User: My target is an excisionase family DNA binding protein from Pseudonocardiaceae, and my binder is a nanobody. How does the starting design sit on it?

Target: MSLEVLNNSIRDDRVEPEDEPCRTDLPRPIVLTVKEACQVLRISRWTLYDLIRARAIETITIGRSRRIPVSSVSKYIERRLAEDLQ

Starting design: QVQLQESGGGTVQPGGSLKLSCSAAPEIASSINYMGWFRQAPGQEREFVAGILWILGFTYYADSVKGRFTISRDNAMNAVYLQMNSVKAEDTAVYYCAALRSFPGRLGPGGMDYWGQGTQVTVSS

Advisor: It has no reliably predicted position. Every structure and outcome here is computed, not measured. Numbering runs sequentially along each chain, not by an antibody scheme. Substitutions are always in the binder, and each trial is compared with the template, the best design so far.

User: Does Y60L in CDR2 strengthen binding?

Advisor: No, predicted binding gets weaker. Neither version docks convincingly, so contacts cannot explain why.

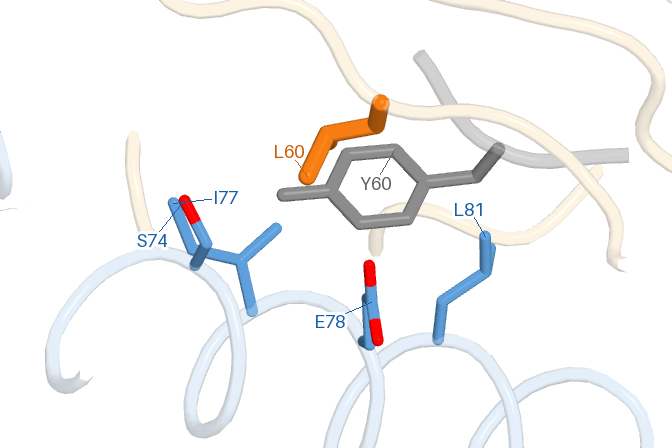
Y60L, with the old side chain gray, the new one orange, and target S74, I77, E78 and L81 blue. Dashes in these pictures mark polar contacts in a single prediction; only those that persist from model to model count as bonds in the text.

User: Would ordering Y34W, I55P, G57L and G108P together give me a better binder?

Advisor: No, it is predicted to be worse. These substitutions span all three CDRs, and the placement stays uncertain, so none can be singled out.

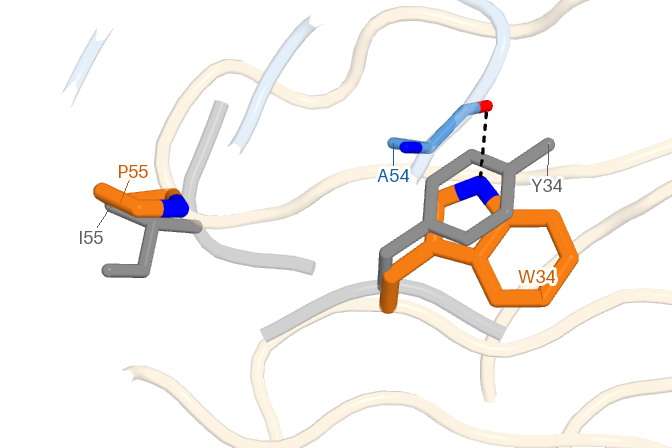
I55P and Y34W with target A54, the old binder laid onto the new pose.

User: I need something at least as good as the template. Does N33L in CDR1 clear that bar?

Advisor: Yes, the prediction puts it ahead, making it the template. The binder now has a defined position, with L33 against target L41 and R42. Replacing a polar amide with hydrocarbon may suit that leucine and the arginine's nonpolar stem.

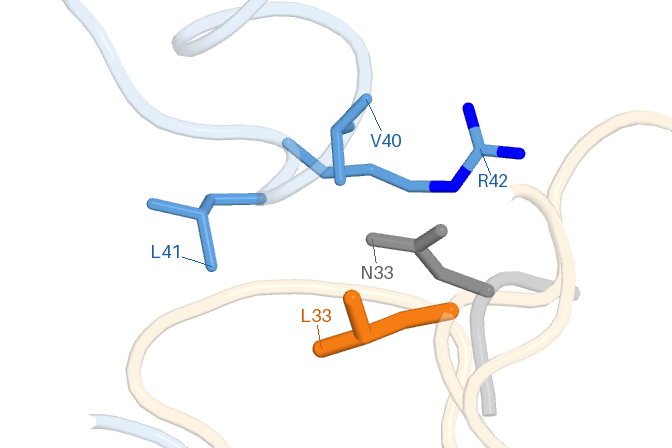
N33L with target V40, L41 and R42.

User: Does F103L in CDR3 improve binding?

Advisor: No, it is predicted to be roughly neutral. The ring rests on target I43, whereas leucine meets target L41 and Y76, apparently an even trade of hydrophobic contacts. F103 stays.

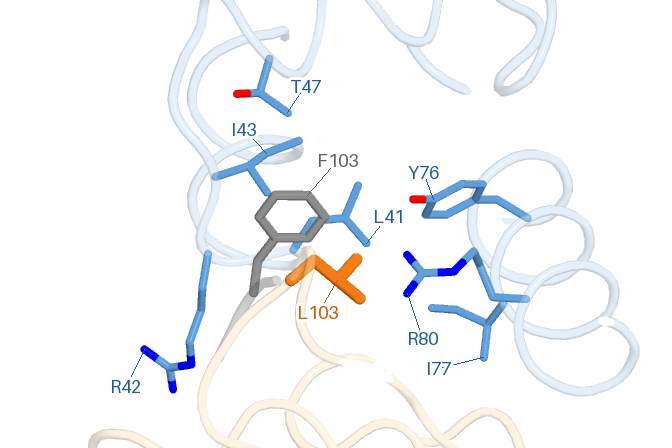
F103L with target L41, I43 and Y76.

User: Does S31N in CDR1 strengthen binding?

Advisor: No, modelled binding stays about the same, so S31 remains. Both residues hydrogen-bond to target R42 through their backbone, which probably makes the side chain less important.

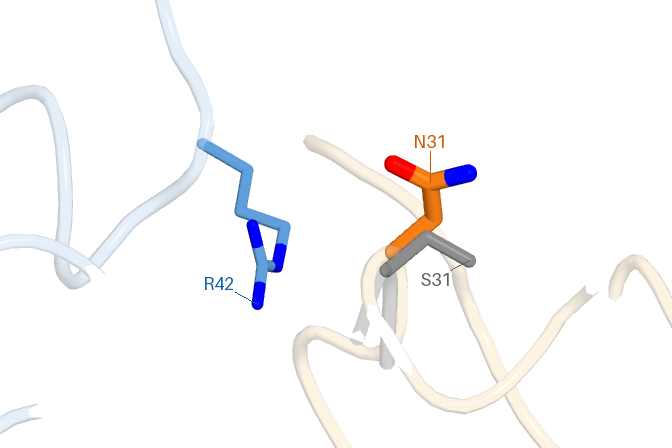
S31N with target R42.

User: Would ordering F58L in CDR2 get me a better binder?

Advisor: Yes, a better one by prediction, and it becomes the template. Leucine lies against target V70 and S74 just as phenylalanine does, while binder L56 loses contact with target V73. The smaller side chain may fit this helix more comfortably, but the contacts show no clear cause.

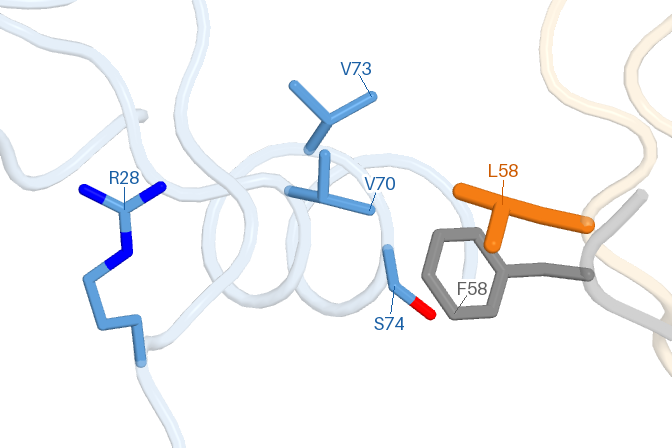
F58L with target V70, V73 and S74.

User: Does F103L at least equal this template?

Advisor: Yes, it is expected to match it, and is not adopted. Here the ring touches target L41, Y76, I77 and R80. Leucine keeps only L41 and Y76, at no apparent cost.

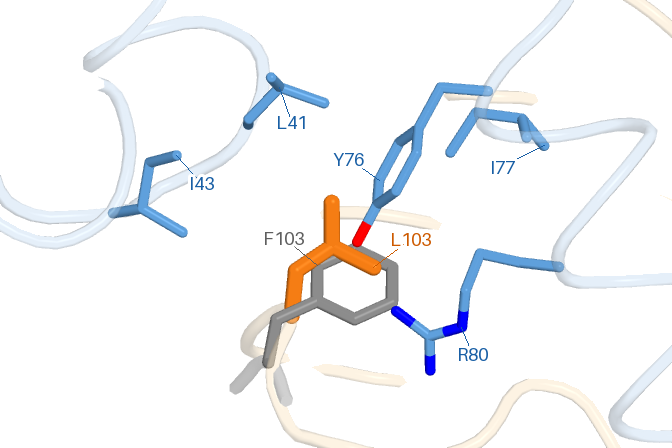
F103L with target L41, Y76, I77 and R80.

User: Does L33A improve binding?

Advisor: Yes, predicted binding improves greatly, and this becomes the template. Alanine gives up target L41 but still touches R42. Binder F103 gains a backbone-to-backbone hydrogen bond with target L41, and binder S102 settles against target R42. Binder S31 loses its bond to target R42, and F103 its contact with target R80. A methyl group may keep position 33 nonpolar while leaving CDR3 room to approach.

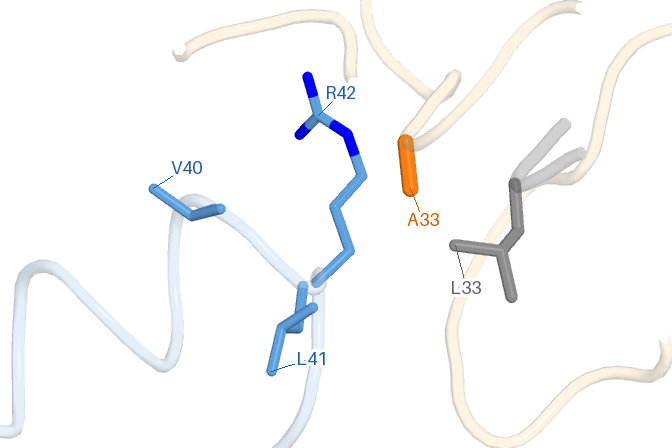
L33A with target V40, L41 and R42.

User: Do S30Y, L58M, Y60F and F103L together strengthen binding?

Advisor: No, computed binding gets weaker. Without the hydroxyl, F60 cannot hydrogen-bond to target S74. M58 lacks leucine's contact with target V5, and binder L53 and L56 lose target I77 and V70 respectively. Positions 30 and 103 keep their partners. No single substitution can take the blame.

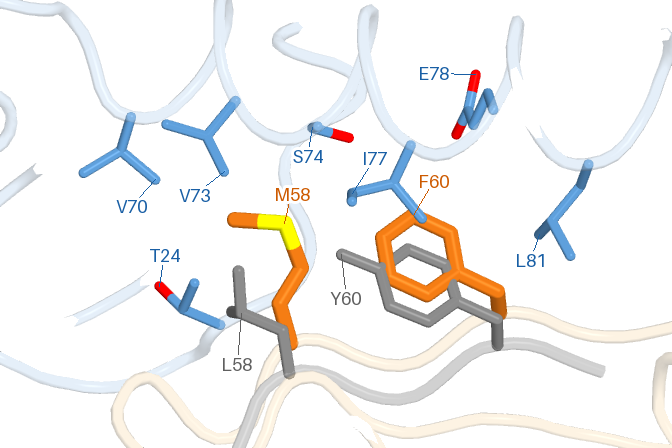
Y60F and L58M with target V70, S74, I77, E78 and L81.

User: Would ordering F103L alone give me a better binder now?

Advisor: No, a worse one is predicted. Both residues touch target L41, Y76 and I77 and make the backbone bond to L41. The ring may fill this hydrophobic patch better in the present template.

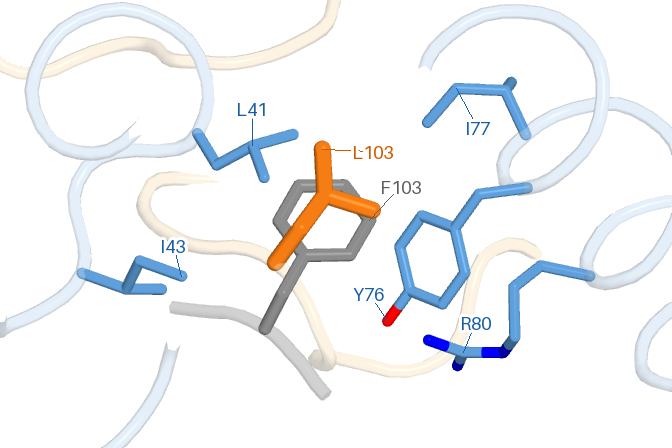
F103L with target L41, I43, Y76 and I77.

User: Is F103I at least as good as the template?

Advisor: No, it falls short in the prediction. Isoleucine, branched nearer the backbone, retains the ring's partners, and binder L107 even adds packing against target D84, so the contacts leave the decline unexplained.

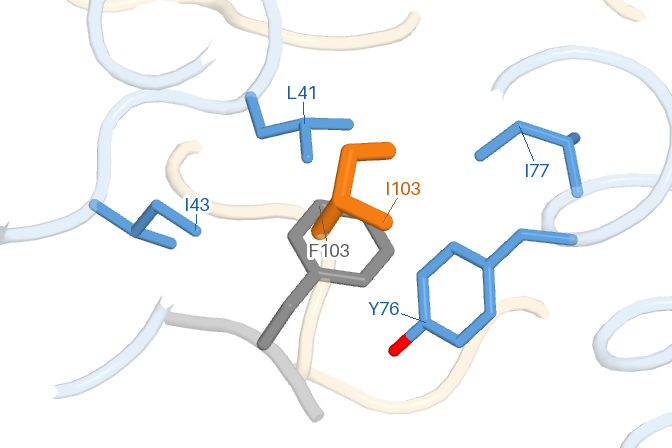
F103I with target L41, Y76 and I77.

User: Does Y60T improve binding?

Advisor: No, it makes predicted binding far worse. Tyrosine hydrogen-bonds to target S74 and lies along I77, E78 and L81, whereas threonine reaches only L81. It is probably too short to span this helical face. New contacts from binder Y34 to target I77 and binder L58 to target V73 do not compensate.

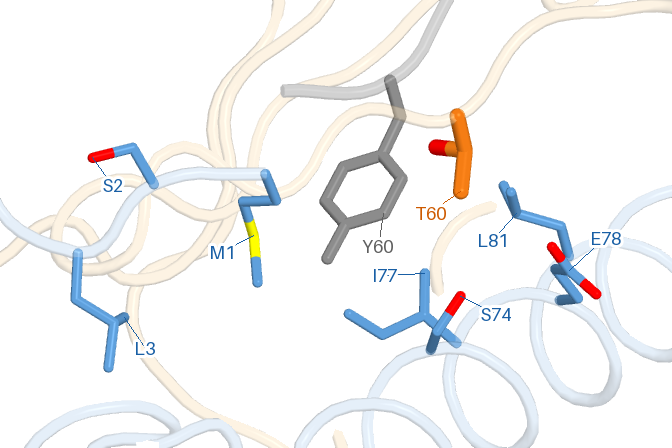
Y60T with target S74, I77, E78 and L81.

User: Does I55R in CDR2 strengthen binding?

Advisor: No, expected binding is about the same, so I55 stays. Arginine preserves the contact with target V40, perhaps through its hydrocarbon stem, and adds Q39. Binder S31 and R101 gain backbone hydrogen bonds to target R42, while binder I32 loses its own.

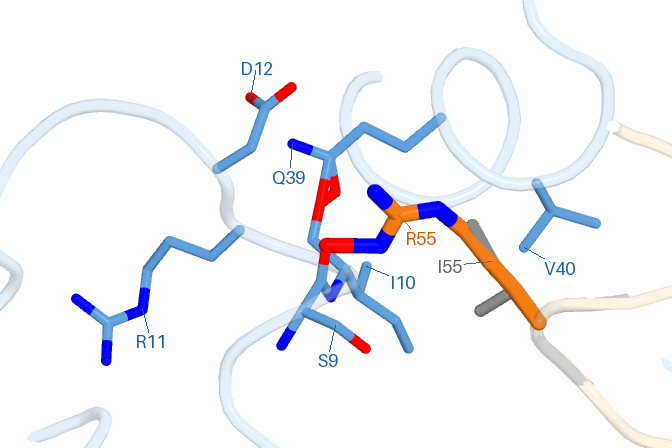
I55R with target Q39 and V40, the old binder laid onto the new pose.

User: Would ordering A33G, L53F, Y60F and F103M together give me a better binder?

Advisor: No, it is predicted to be far worse, with no dependable placement. In the template, A33 touches target R42, L53 touches target V40 and I77, Y60 bonds to target S74, and F103 to target L41. Disturbing all these sites at once may undo the fit, though their separate effects are unknown.

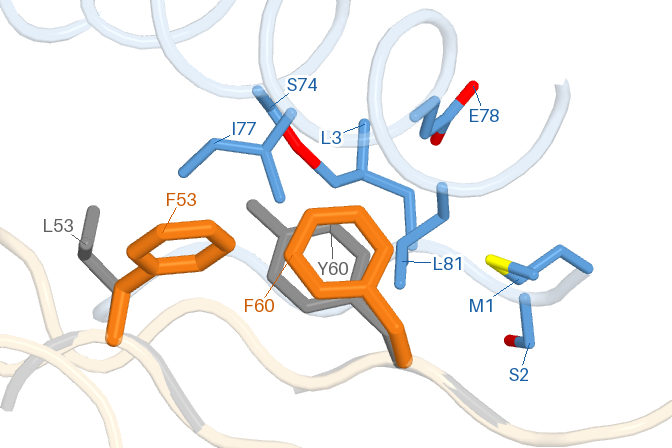
Y60F and L53F with target S74, I77 and L81, the variant laid onto the earlier design's pose.

User: Does combining Y34K, G57Y, Y60E and L107G meet the template's standard?

Advisor: No, it is predicted to fall far short, and its docking becomes uncertain. In the template, Y34 grazes target L81, G57 has no stable partner, Y60 lines the target helix, and L107 in CDR3 meets target R80, L81 and D84. Adding charges and removing leucine plausibly spoils the hydrophobic cover over L81, but no substitution is isolated.

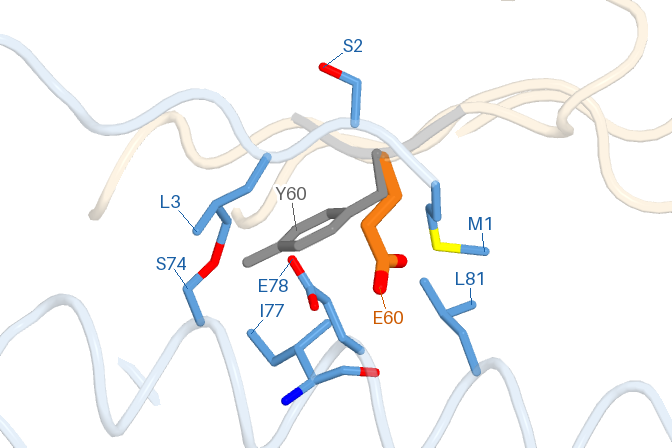
Y60E with target S74, I77, E78 and L81, the variant laid onto the earlier design's pose.

User: Do Y34W, W54L, F103L and P104A together improve binding?

Advisor: Yes, predicted binding improves, and all four enter the template. Where Y34 only brushes target L81, the larger W34 rests against both I77 and L81. L103 keeps its packing and backbone bond with target L41, leaves Y76 and I77, and gains a backbone hydrogen bond to R80. Position 54 has no lasting contact either way, and 104 stays marginal.

Elsewhere, binder L53 shifts from target V40 to L41, binder S102 bonds to the backbone of target R42, and binder L107 packs against target D84. W34 covering target I77 might offset the loss of the ring at 103, but the credit belongs to the group.

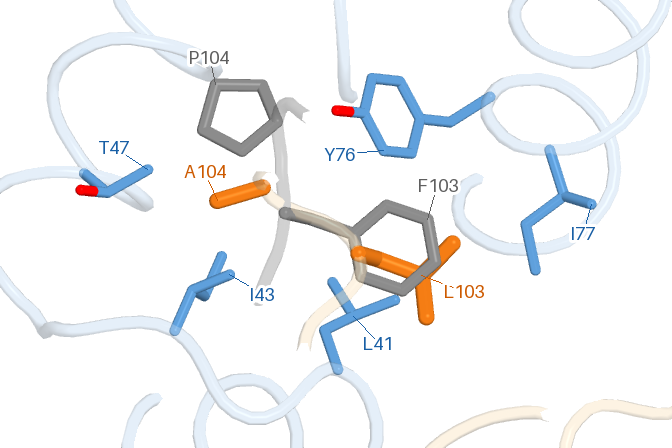
F103L and P104A with target L41, I43, Y76 and I77.

User: Does L56F in CDR2 strengthen binding?

Advisor: No, modelled binding weakens. Leucine nestles among target R28, L32, V40 and V70, and phenylalanine loses R28. Binder L53 slips from target L41 back to V40, while binder L103 gains a backbone bond to target Y76. The ring may be too bulky here.

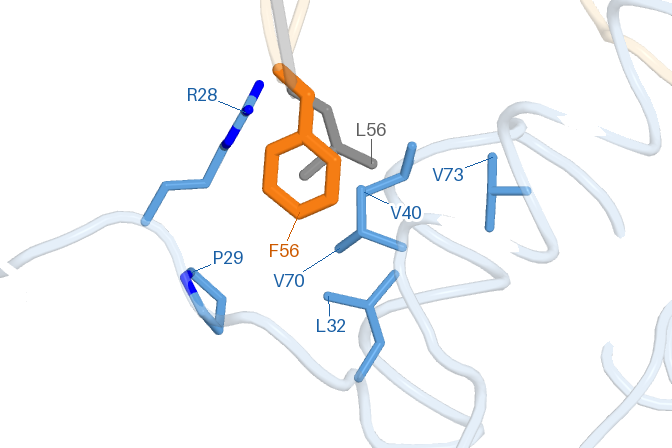
L56F with target R28, L32, V40 and V70.

User: Which design is best overall?

Advisor: The one carrying N33A, Y34W, W54L, F58L, F103L and P104A relative to the start. It is predicted to bind far better, with a confidently modelled interface.

Final design: QVQLQESGGGTVQPGGSLKLSCSAAPEIASSIAWMGWFRQAPGQEREFVAGILLILGLTYYADSVKGRFTISRDNAMNAVYLQMNSVKAEDTAVYYCAALRSLAGRLGPGGMDYWGQGTQVTVSS

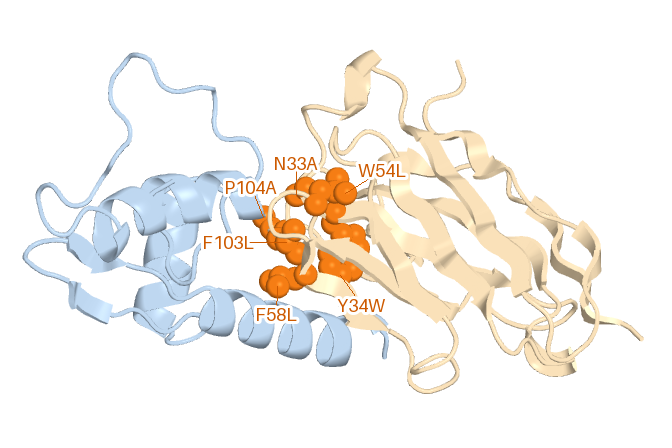
The final complex, target pale blue and binder pale orange, with side chains that differ from the start as orange spheres.

User: What does this target want from a binder?

Advisor: The predictions favor hydrophobic cover along the target helix from V70 to L85. On the binder, that means leucine rather than phenylalanine at 56 and 58, and tyrosine at 60, offering both a broad ring and a hydroxyl for target S74. Binder W34, L53, L107 and framework F48 extend the cover around target I77 and L81, while binder R106 forms a salt bridge with target D84.

Around target L41 and R42, they favor a small alanine at binder position 33, with hydrogen bonds from binder S102 and the backbones of S30, I32 and L103. Position 103 suits a hydrophobic residue, phenylalanine or leucine depending on the other substitutions, while 31 and 55 tolerate the polar replacements tried.

The predictions argue against shortening Y60, enlarging L56, or combining new charges and glycine where the binder covers the helix.